Target, biofilm development protein YmgB/AriR: MSQINSVELGGSRFNSTVYISESDVIQDIKIELASSGRLVNNKAIMIKLLERLETEKDVVQSDIFRNALEHVVYRTPDDLI

Starting nanobody (VHH), numbered sequentially along the chain: EVQLVESGGGVVQPGGSLRLSCAASGSVYNIQISAWYRQAPGKQRELVALIFLNGYIISADSVKGRFTISRVNAKDTVYLQMNSLRPEDTALYYCYMYDQVGLGEIDYWGQGTLVTVSS

This is the structural model for those sequences.
Amino acid sequence: MSQINSVELGGSRFNSTVYISESDVIQDIKIELASSGRLVNNKAIMIKLLERLETEKDVVQSDIFRNALEHVVYRTPDDLI
Amino acid sequence: EVQLVESGGGVVQPGGSLRLSCAASGSVYNIQISAWYRQAPGKQRELVALIFLNGYIISADSVKGRFTISRVNAKDTVYLQMNSLRPEDTALYYCYMYDQVGLGEIDYWGQGTLVTVSS
Repeated sequence: MSQINSVELGGSRFNSTVYISESDVIQDIKIELASSGRLVNNKAIMIKLLERLETEKDVVQSDIFRNALEHVVYRTPDDLI
Repeated sequence: EVQLVESGGGVVQPGGSLRLSCAASGSVYNIQISAWYRQAPGKQRELVALIFLNGYIISADSVKGRFTISRVNAKDTVYLQMNSLRPEDTALYYCYMYDQVGLGEIDYWGQGTLVTVSS
């Protein structure tokens, strides 16, 4: 629940969720995968984190995404079998 | 169907180098992740290095600065250059590729190539 979304009057907005923790971004990615009918597994989460990392311009958010990506890669080897 | 074929393993002295290769023997669709894992006797299989389609690399701390993963997109081939080898690098090394097929996925695993580091 550390997610913050903005809604702006009279203007177009891209999704500007600001994450405080790695767990929150991973949870949002799990929800995104599930709603799109994709498998929720660590490989899919890694790919989504990399996509967010590639387009994120804020240094703090990029660090959160990078740390989350590394955590998922190293956390559970069994998820890759 | 598709098989991953590893090569390049062998016996080498401490401080030596080896280069592992892995190629898919068949048609793959969209390889998003390629990786090398290893398993030493009595230990769990562990990630050595991983490379994403866009070239982003993650390596285990124990091999950073010594091992380099790379890939050749044209033939779906992945390499592991291993320098400054140590006895604790002795293990069976497995190639892995993650193929994204529409909304589905396919995991490919090689049978492994043995690396032994000993005098």

All structures and binding effects here were computed rather than measured, and they may be mistaken.

The F52S/D107G variant was predicted to bind the target far worse than the starting design. In the binder's CDR2, F52 had packed against target M46 and L50, while D107 in CDR3 had formed a salt bridge with target K43. The variant had no reliable pose. Losing an aromatic ring or a paired charge could each have been costly, and the starting design remained the running best.

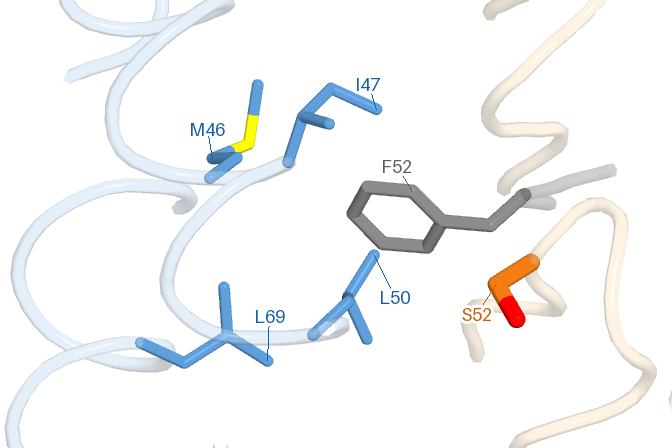
F52S beside target M46, I47, L50 and L69, with the old side chain in gray, the new one in orange and target residues in blue. These views use one predicted model apiece and draw its polar contacts as dashes; some don't hold up in repeat predictions, and the text doesn't count them.

Per the model, Y29S with Y56R probably impaired recognition of the target. Binder Y29 in CDR1 had made no lasting contact, but Y56 in CDR2 had rested on target L50, L53 and L69. The variant could not be placed with confidence and was dropped. A charged arginine among those leucines seemed the likelier cause.

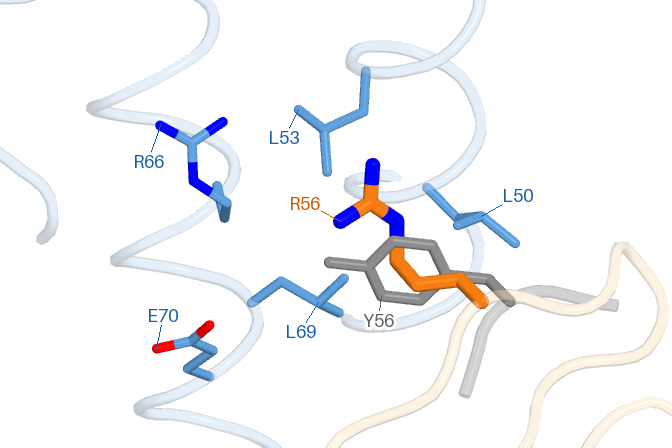
Y56R with target L50, L53, R66, L69 and E70.

The read on I33W with F52V was a probable large loss in predicted affinity, and neither was kept. Binder I33 in CDR1 had packed against target K43 and I47, close to the surface covered by F52. No dependable pose emerged. Tryptophan may have crowded one site while valine left the other underfilled.

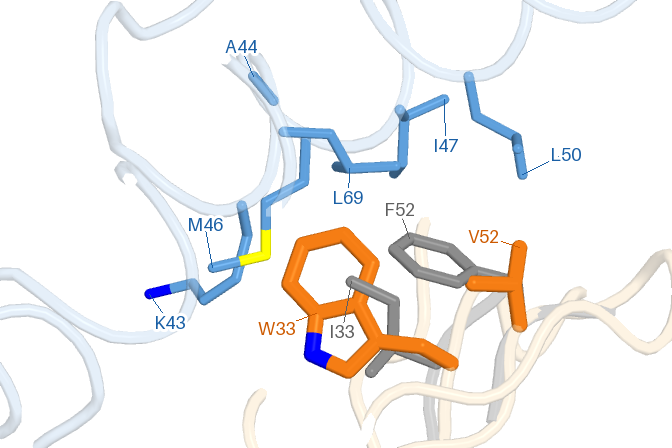
I33W and F52V, laid onto the earlier design's pose, with target K43, M46, I47 and L50.

Computationally, the binder carrying N54R and Y56S bound very unfavorably compared with the running best. In CDR2, N54 had hydrogen-bonded to target E54. Arginine could in principle pair with that glutamate, but the variant lacked a credible pose and was discarded. Any such benefit may have been outweighed by serine's inability to cover the leucines beneath Y56.

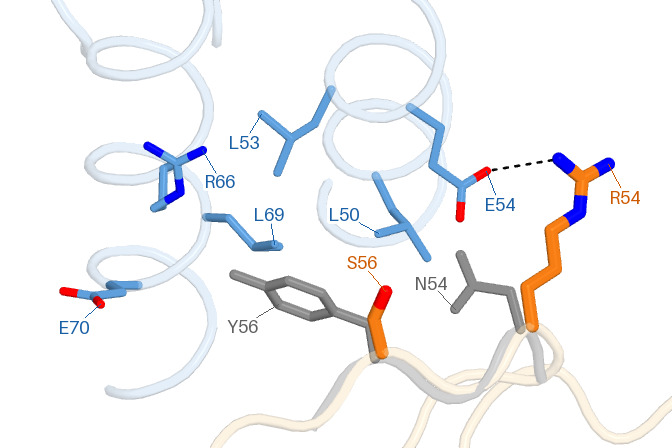
Y56S and N54R with target L50, L53, E54 and L69.

The Y56W/L103I variant probably bound far worse, according to the prediction. Binder L103 in CDR3 had lain against R38 in a target loop, and isoleucine was a modest change of shape. Tryptophan kept position 56 aromatic, but its larger ring may have fitted the target's leucine patch poorly. The pose was too uncertain to tell, and the running best stood.

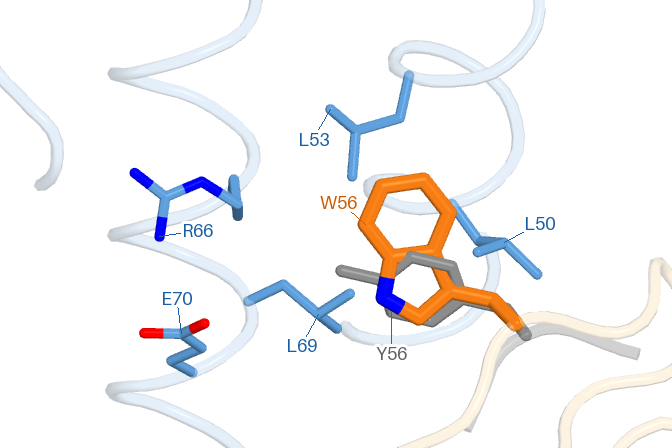
Y56W with target L50, L53, R66, L69 and E70.

Per the model, N54V with Y96E probably enhanced recognition of the target. Binder Y96, at the base of CDR3, had only grazed target K43, whereas E96 formed a salt bridge with it, joining D107. V54 gave up the hydrogen bond to target E54 and just brushed that residue and target L50. Elsewhere, binder I33 gained contact with target M46, and framework W109 lost contact with target I81. The added charge pairing was the most plausible source of the gain, though neither substitution was tried alone. This variant became the running best.

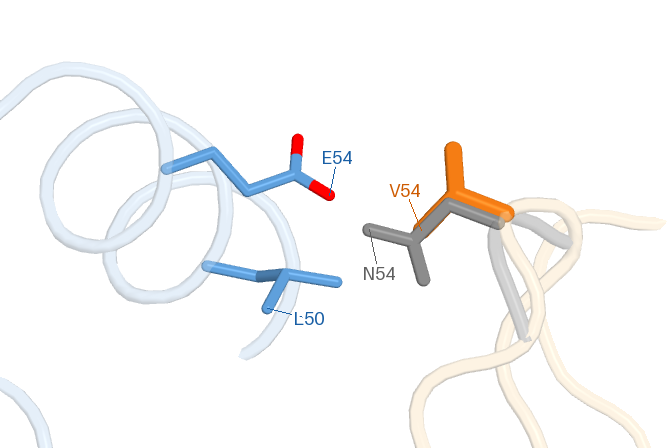
N54V with target L50 and E54.

For F52W with G104Y, the read was a steep drop in predicted affinity. Binder F52 now packed against target M46, I47 and L50, while G104 in CDR3 had no persistent contact. The variant yielded no trustworthy pose and was set aside. Tryptophan may have been too bulky for the phenylalanine's site, or replacing glycine may have restricted the shape of CDR3.

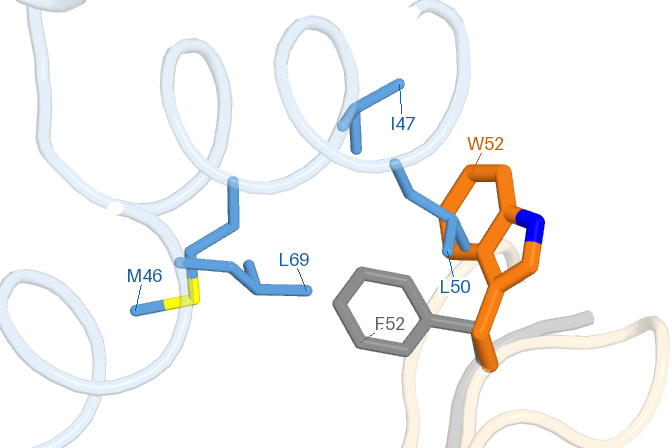
F52W, laid onto the earlier design's pose, with target M46, I47, L50 and L69.

Computationally, the binder carrying Y56W and Y98H fell far short of the running best. Y98 in CDR3 had packed against target K43 and I47, and the smaller, more polar histidine would offer less nonpolar surface there. As with the earlier Y56W variant, the pose was unresolved, which added to the suspicion that tryptophan did not suit the leucine patch. Neither substitution was retained.

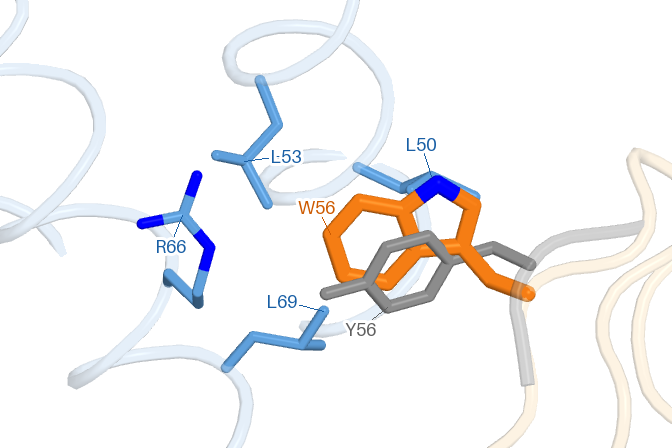
Y56W with target L50, L53, R66 and L69.

The S59T/L103P variant was predicted to bind about as well as the running best, which stayed in place. In CDR2, T59 preserved the hydrogen bond that S59 had made to target Y74, as expected for a bond made through the backbone. Binder L103 had by then only skimmed target S36 and R38, and proline made no stable contact. Neither original side chain appeared essential in this design.

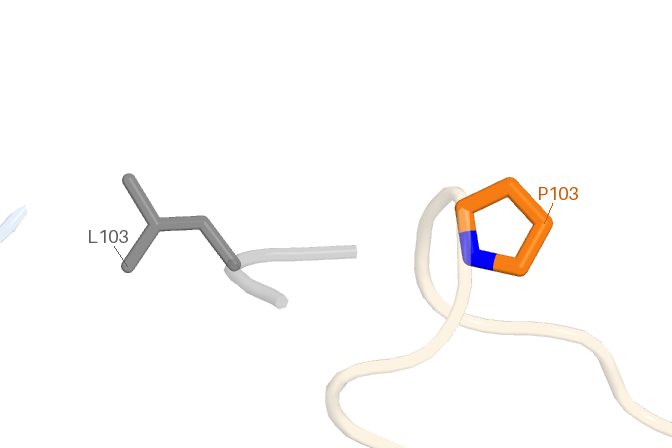
L103P, with the old binder laid onto the new pose and no target residue near enough to draw.

Per the model, F52V with G102Q probably impaired recognition severely. Valine again replaced the ring that covered target M46, I47 and L50, while G102 in CDR3 had been in only light contact with target R38. With no convincing pose, the variant was dropped. The repeated result with F52V suggested that valine was too short, although losing glycine's flexibility could also have contributed.

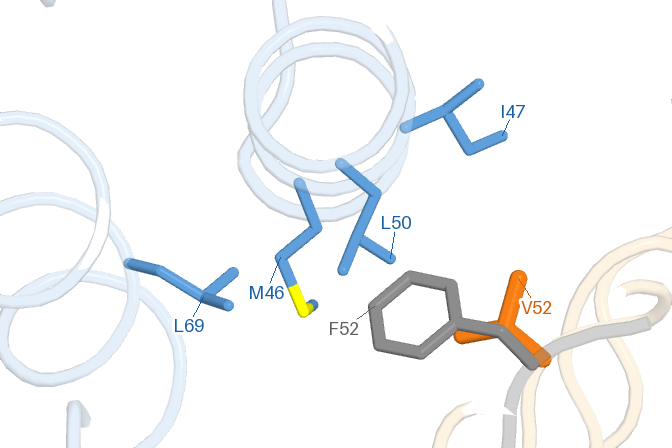
F52V with target M46, I47, L50 and L69.

The read on Q32V with Y56L was a probable loss in predicted affinity, so the running best was unchanged. In CDR1, V32 packed against target I47 as Q32 had. Binder L56, however, only grazed target L50 and L69 and no longer reached target L53, while binder F52 picked up contact with L69. Hydrophobicity alone seemed insufficient at position 56, where tyrosine's long, flat side chain had spanned the patch.

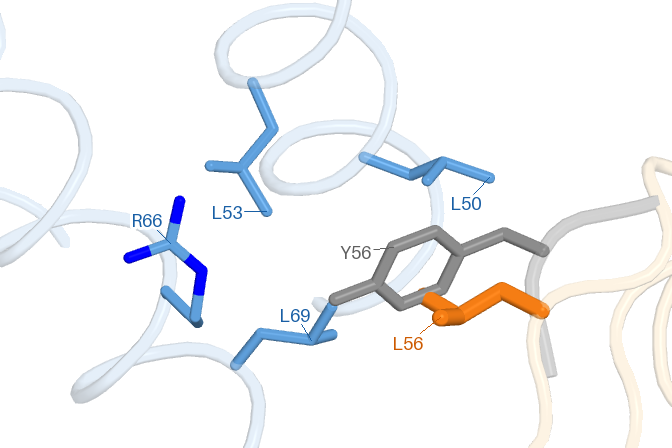
Y56L with target L50, L53, R66 and L69.

Computationally, the binder carrying Y56F and E96Y compared very poorly with the running best and was not kept. It lacked both the hydroxyl of Y56 and the glutamate that paired with target K43, and it had no reliable pose. The starting design had managed with Y96, which hinted that the hydroxyl mattered too. The known contacts of Y56, all packing against leucines, did not explain why.

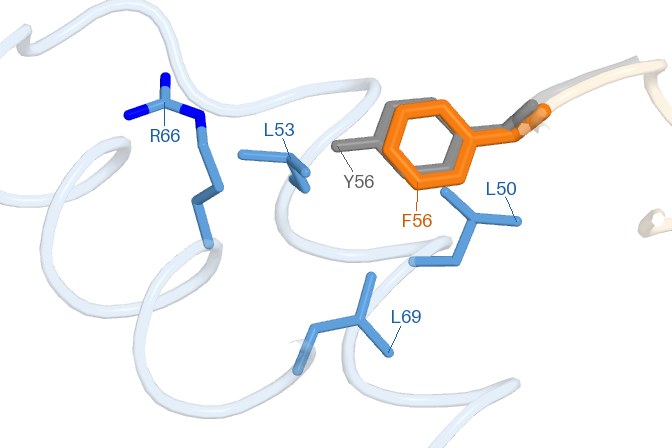
Y56F with target L50, L53, R66 and L69.

The V28T/L53K variant probably bound the target better, going by the prediction. Neither binder position, 28 in CDR1 or 53 in CDR2, touched the target consistently before or after, so the contacts did not account for the gain. Both substitutions replaced hydrophobic side chains with more polar ones, which may have suited exposed loop positions. Both were carried into the new running best.

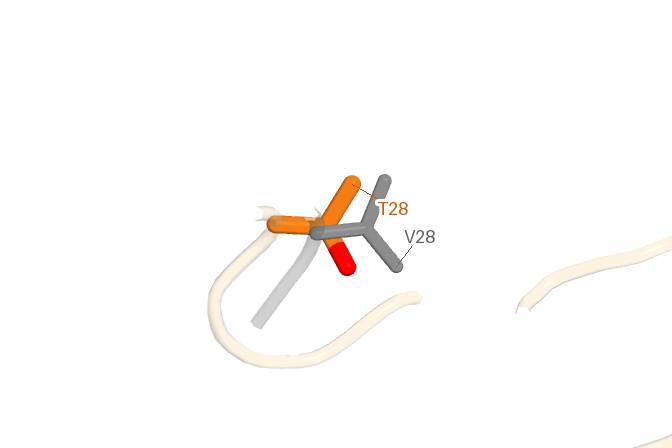
V28T, with no target residue near enough to draw.

Per the model, Y56K with L103R probably weakened recognition greatly. Binder L103 had lightly touched the target stretch from S36 to L39, so arginine there risked repulsion from target R38. Lysine at 56 put a charge where a ring had covered target L50, L53 and L69. Either could explain the lack of a settled pose, and both were discarded.

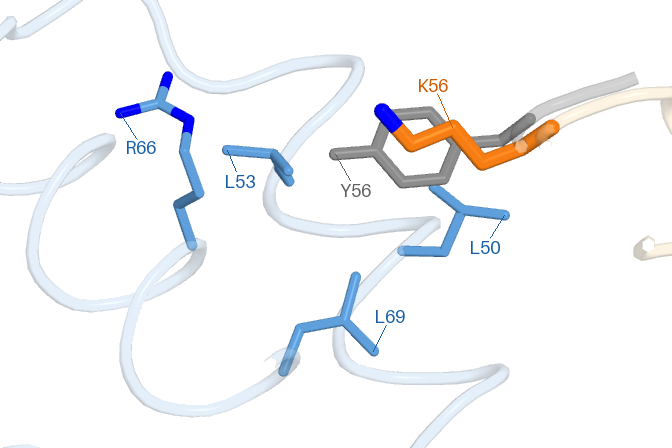
Y56K with target L50, L53, R66 and L69.

For Y56H with Y98W, the read was a probable decline in predicted affinity. Binder H56 held on to target L50 but lost target L53 and L69. W98 kept the packing against target K43 and I47 and added A44, while the backbone hydrogen bond from binder G102 to target R38 disappeared. The larger ring at 98 thus found room, but apparently did not offset the losses elsewhere. The running best was retained.

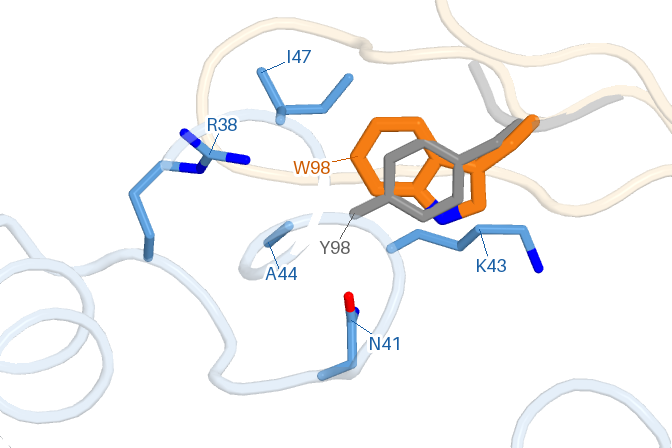
Y98W with target R38, N41, K43, A44 and I47.

Computationally, the binder carrying Y98D and D107T bound much less favorably than the running best. These substitutions removed the ring lying against target K43 and I47 as well as the D107 salt bridge to K43. No confident placement was found, and the variant was dropped. Moving the negative charge to position 98 apparently did not compensate, perhaps because aspartate is a poor neighbor for an isoleucine.

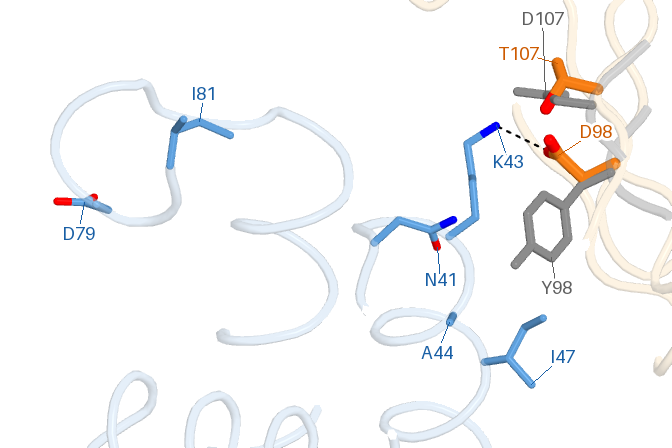
Y98D and D107T with target N41, K43, A44 and I47.

The V101I/E105G variant was predicted to bind better and became the running best. Position 101 in CDR3 made no steady contact with either side chain. Binder E105 had formed a salt bridge with target R38 and packed against L39, whereas G105 merely brushed L39. Binder L103, however, gained a backbone-to-backbone hydrogen bond with target L39, and binder F52 lost contact with target I47. Glycine may have let CDR3 settle against the target's main chain, repaying the lost salt bridge, although I101 could have contributed.

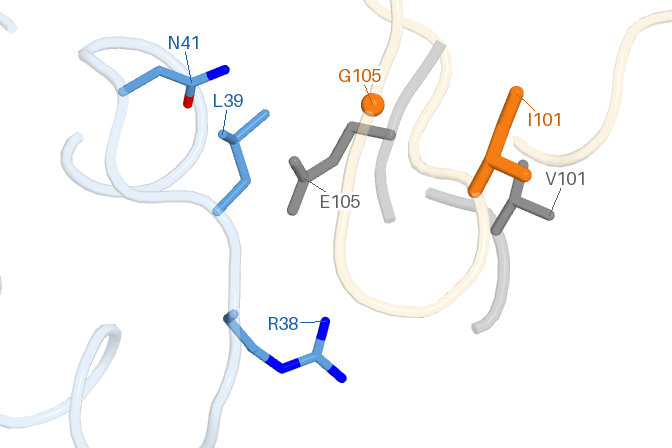
E105G and V101I with target R38, L39 and N41.

Per the model, I33Y with D107Y probably impaired recognition sharply. Binder I33 had fitted against target K43, M46 and I47, and tyrosine, like tryptophan before it, may have been too large. D107Y also removed a salt bridge to K43. The variant had no dependable pose, so the causes could not be separated, and neither substitution was kept.

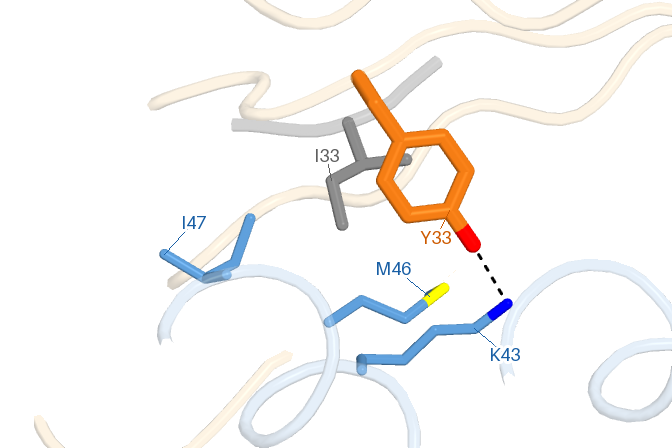
I33Y with target K43, M46 and I47.

The best design overall carried V28T, L53K, N54V, Y96E, V101I and E105G. It was predicted to bind far better than the starting design, with a confidently modelled interface.

Final sequence: EVQLVESGGGVVQPGGSLRLSCAASGSTYNIQISAWYRQAPGKQRELVALIFKVGYIISADSVKGRFTISRVNAKDTVYLQMNSLRPEDTALYYCEMYDQIGLGGIDYWGQGTLVTVSS

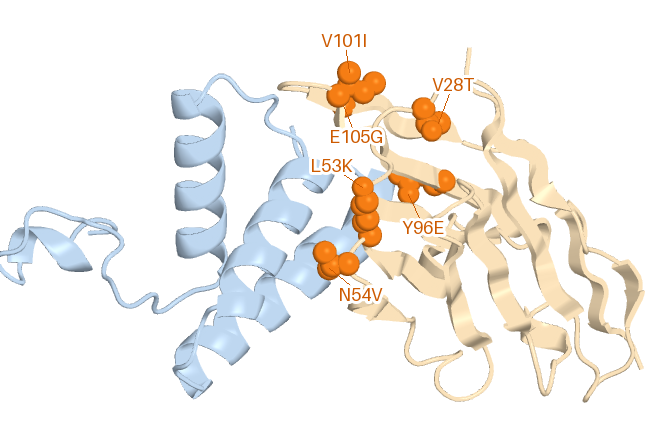
The whole final complex, with the target in pale blue, the binder in pale orange and side chains that differ from the start as orange spheres.

The predictions favored close coverage of the target's hydrophobic helical surface. Binder Y56 covered target L50, L53 and L69, and F52 covered target M46 and L50. Every variant that replaced either one fared worse, even with another aromatic residue, though each also carried a second substitution. A medium-sized aliphatic side chain at binder 33 and a ring at 98 suited target K43 and I47. Binder I58 extended the packing across target L69, V73 and Y74, flanked by binder L47 on Y74, binder L50 on V73 and binder Y37 on target P77. These supporting positions were not varied.

The favored polar contacts were salt bridges from binder E96 and D107 to target K43, along with backbone hydrogen bonds from binder S59 to target Y74, G102 to target R38 and L103 to target L39. Side-chain bonds from binder 54 and 105 appeared dispensable, and polar residues at 28 and 53 accompanied a predicted gain. On this evidence, the changes to avoid were shrinking, enlarging or charging the side chains at binder 52 and 56, putting a bulky ring at 33, placing a small polar residue at 98, and removing the negative charges around target K43.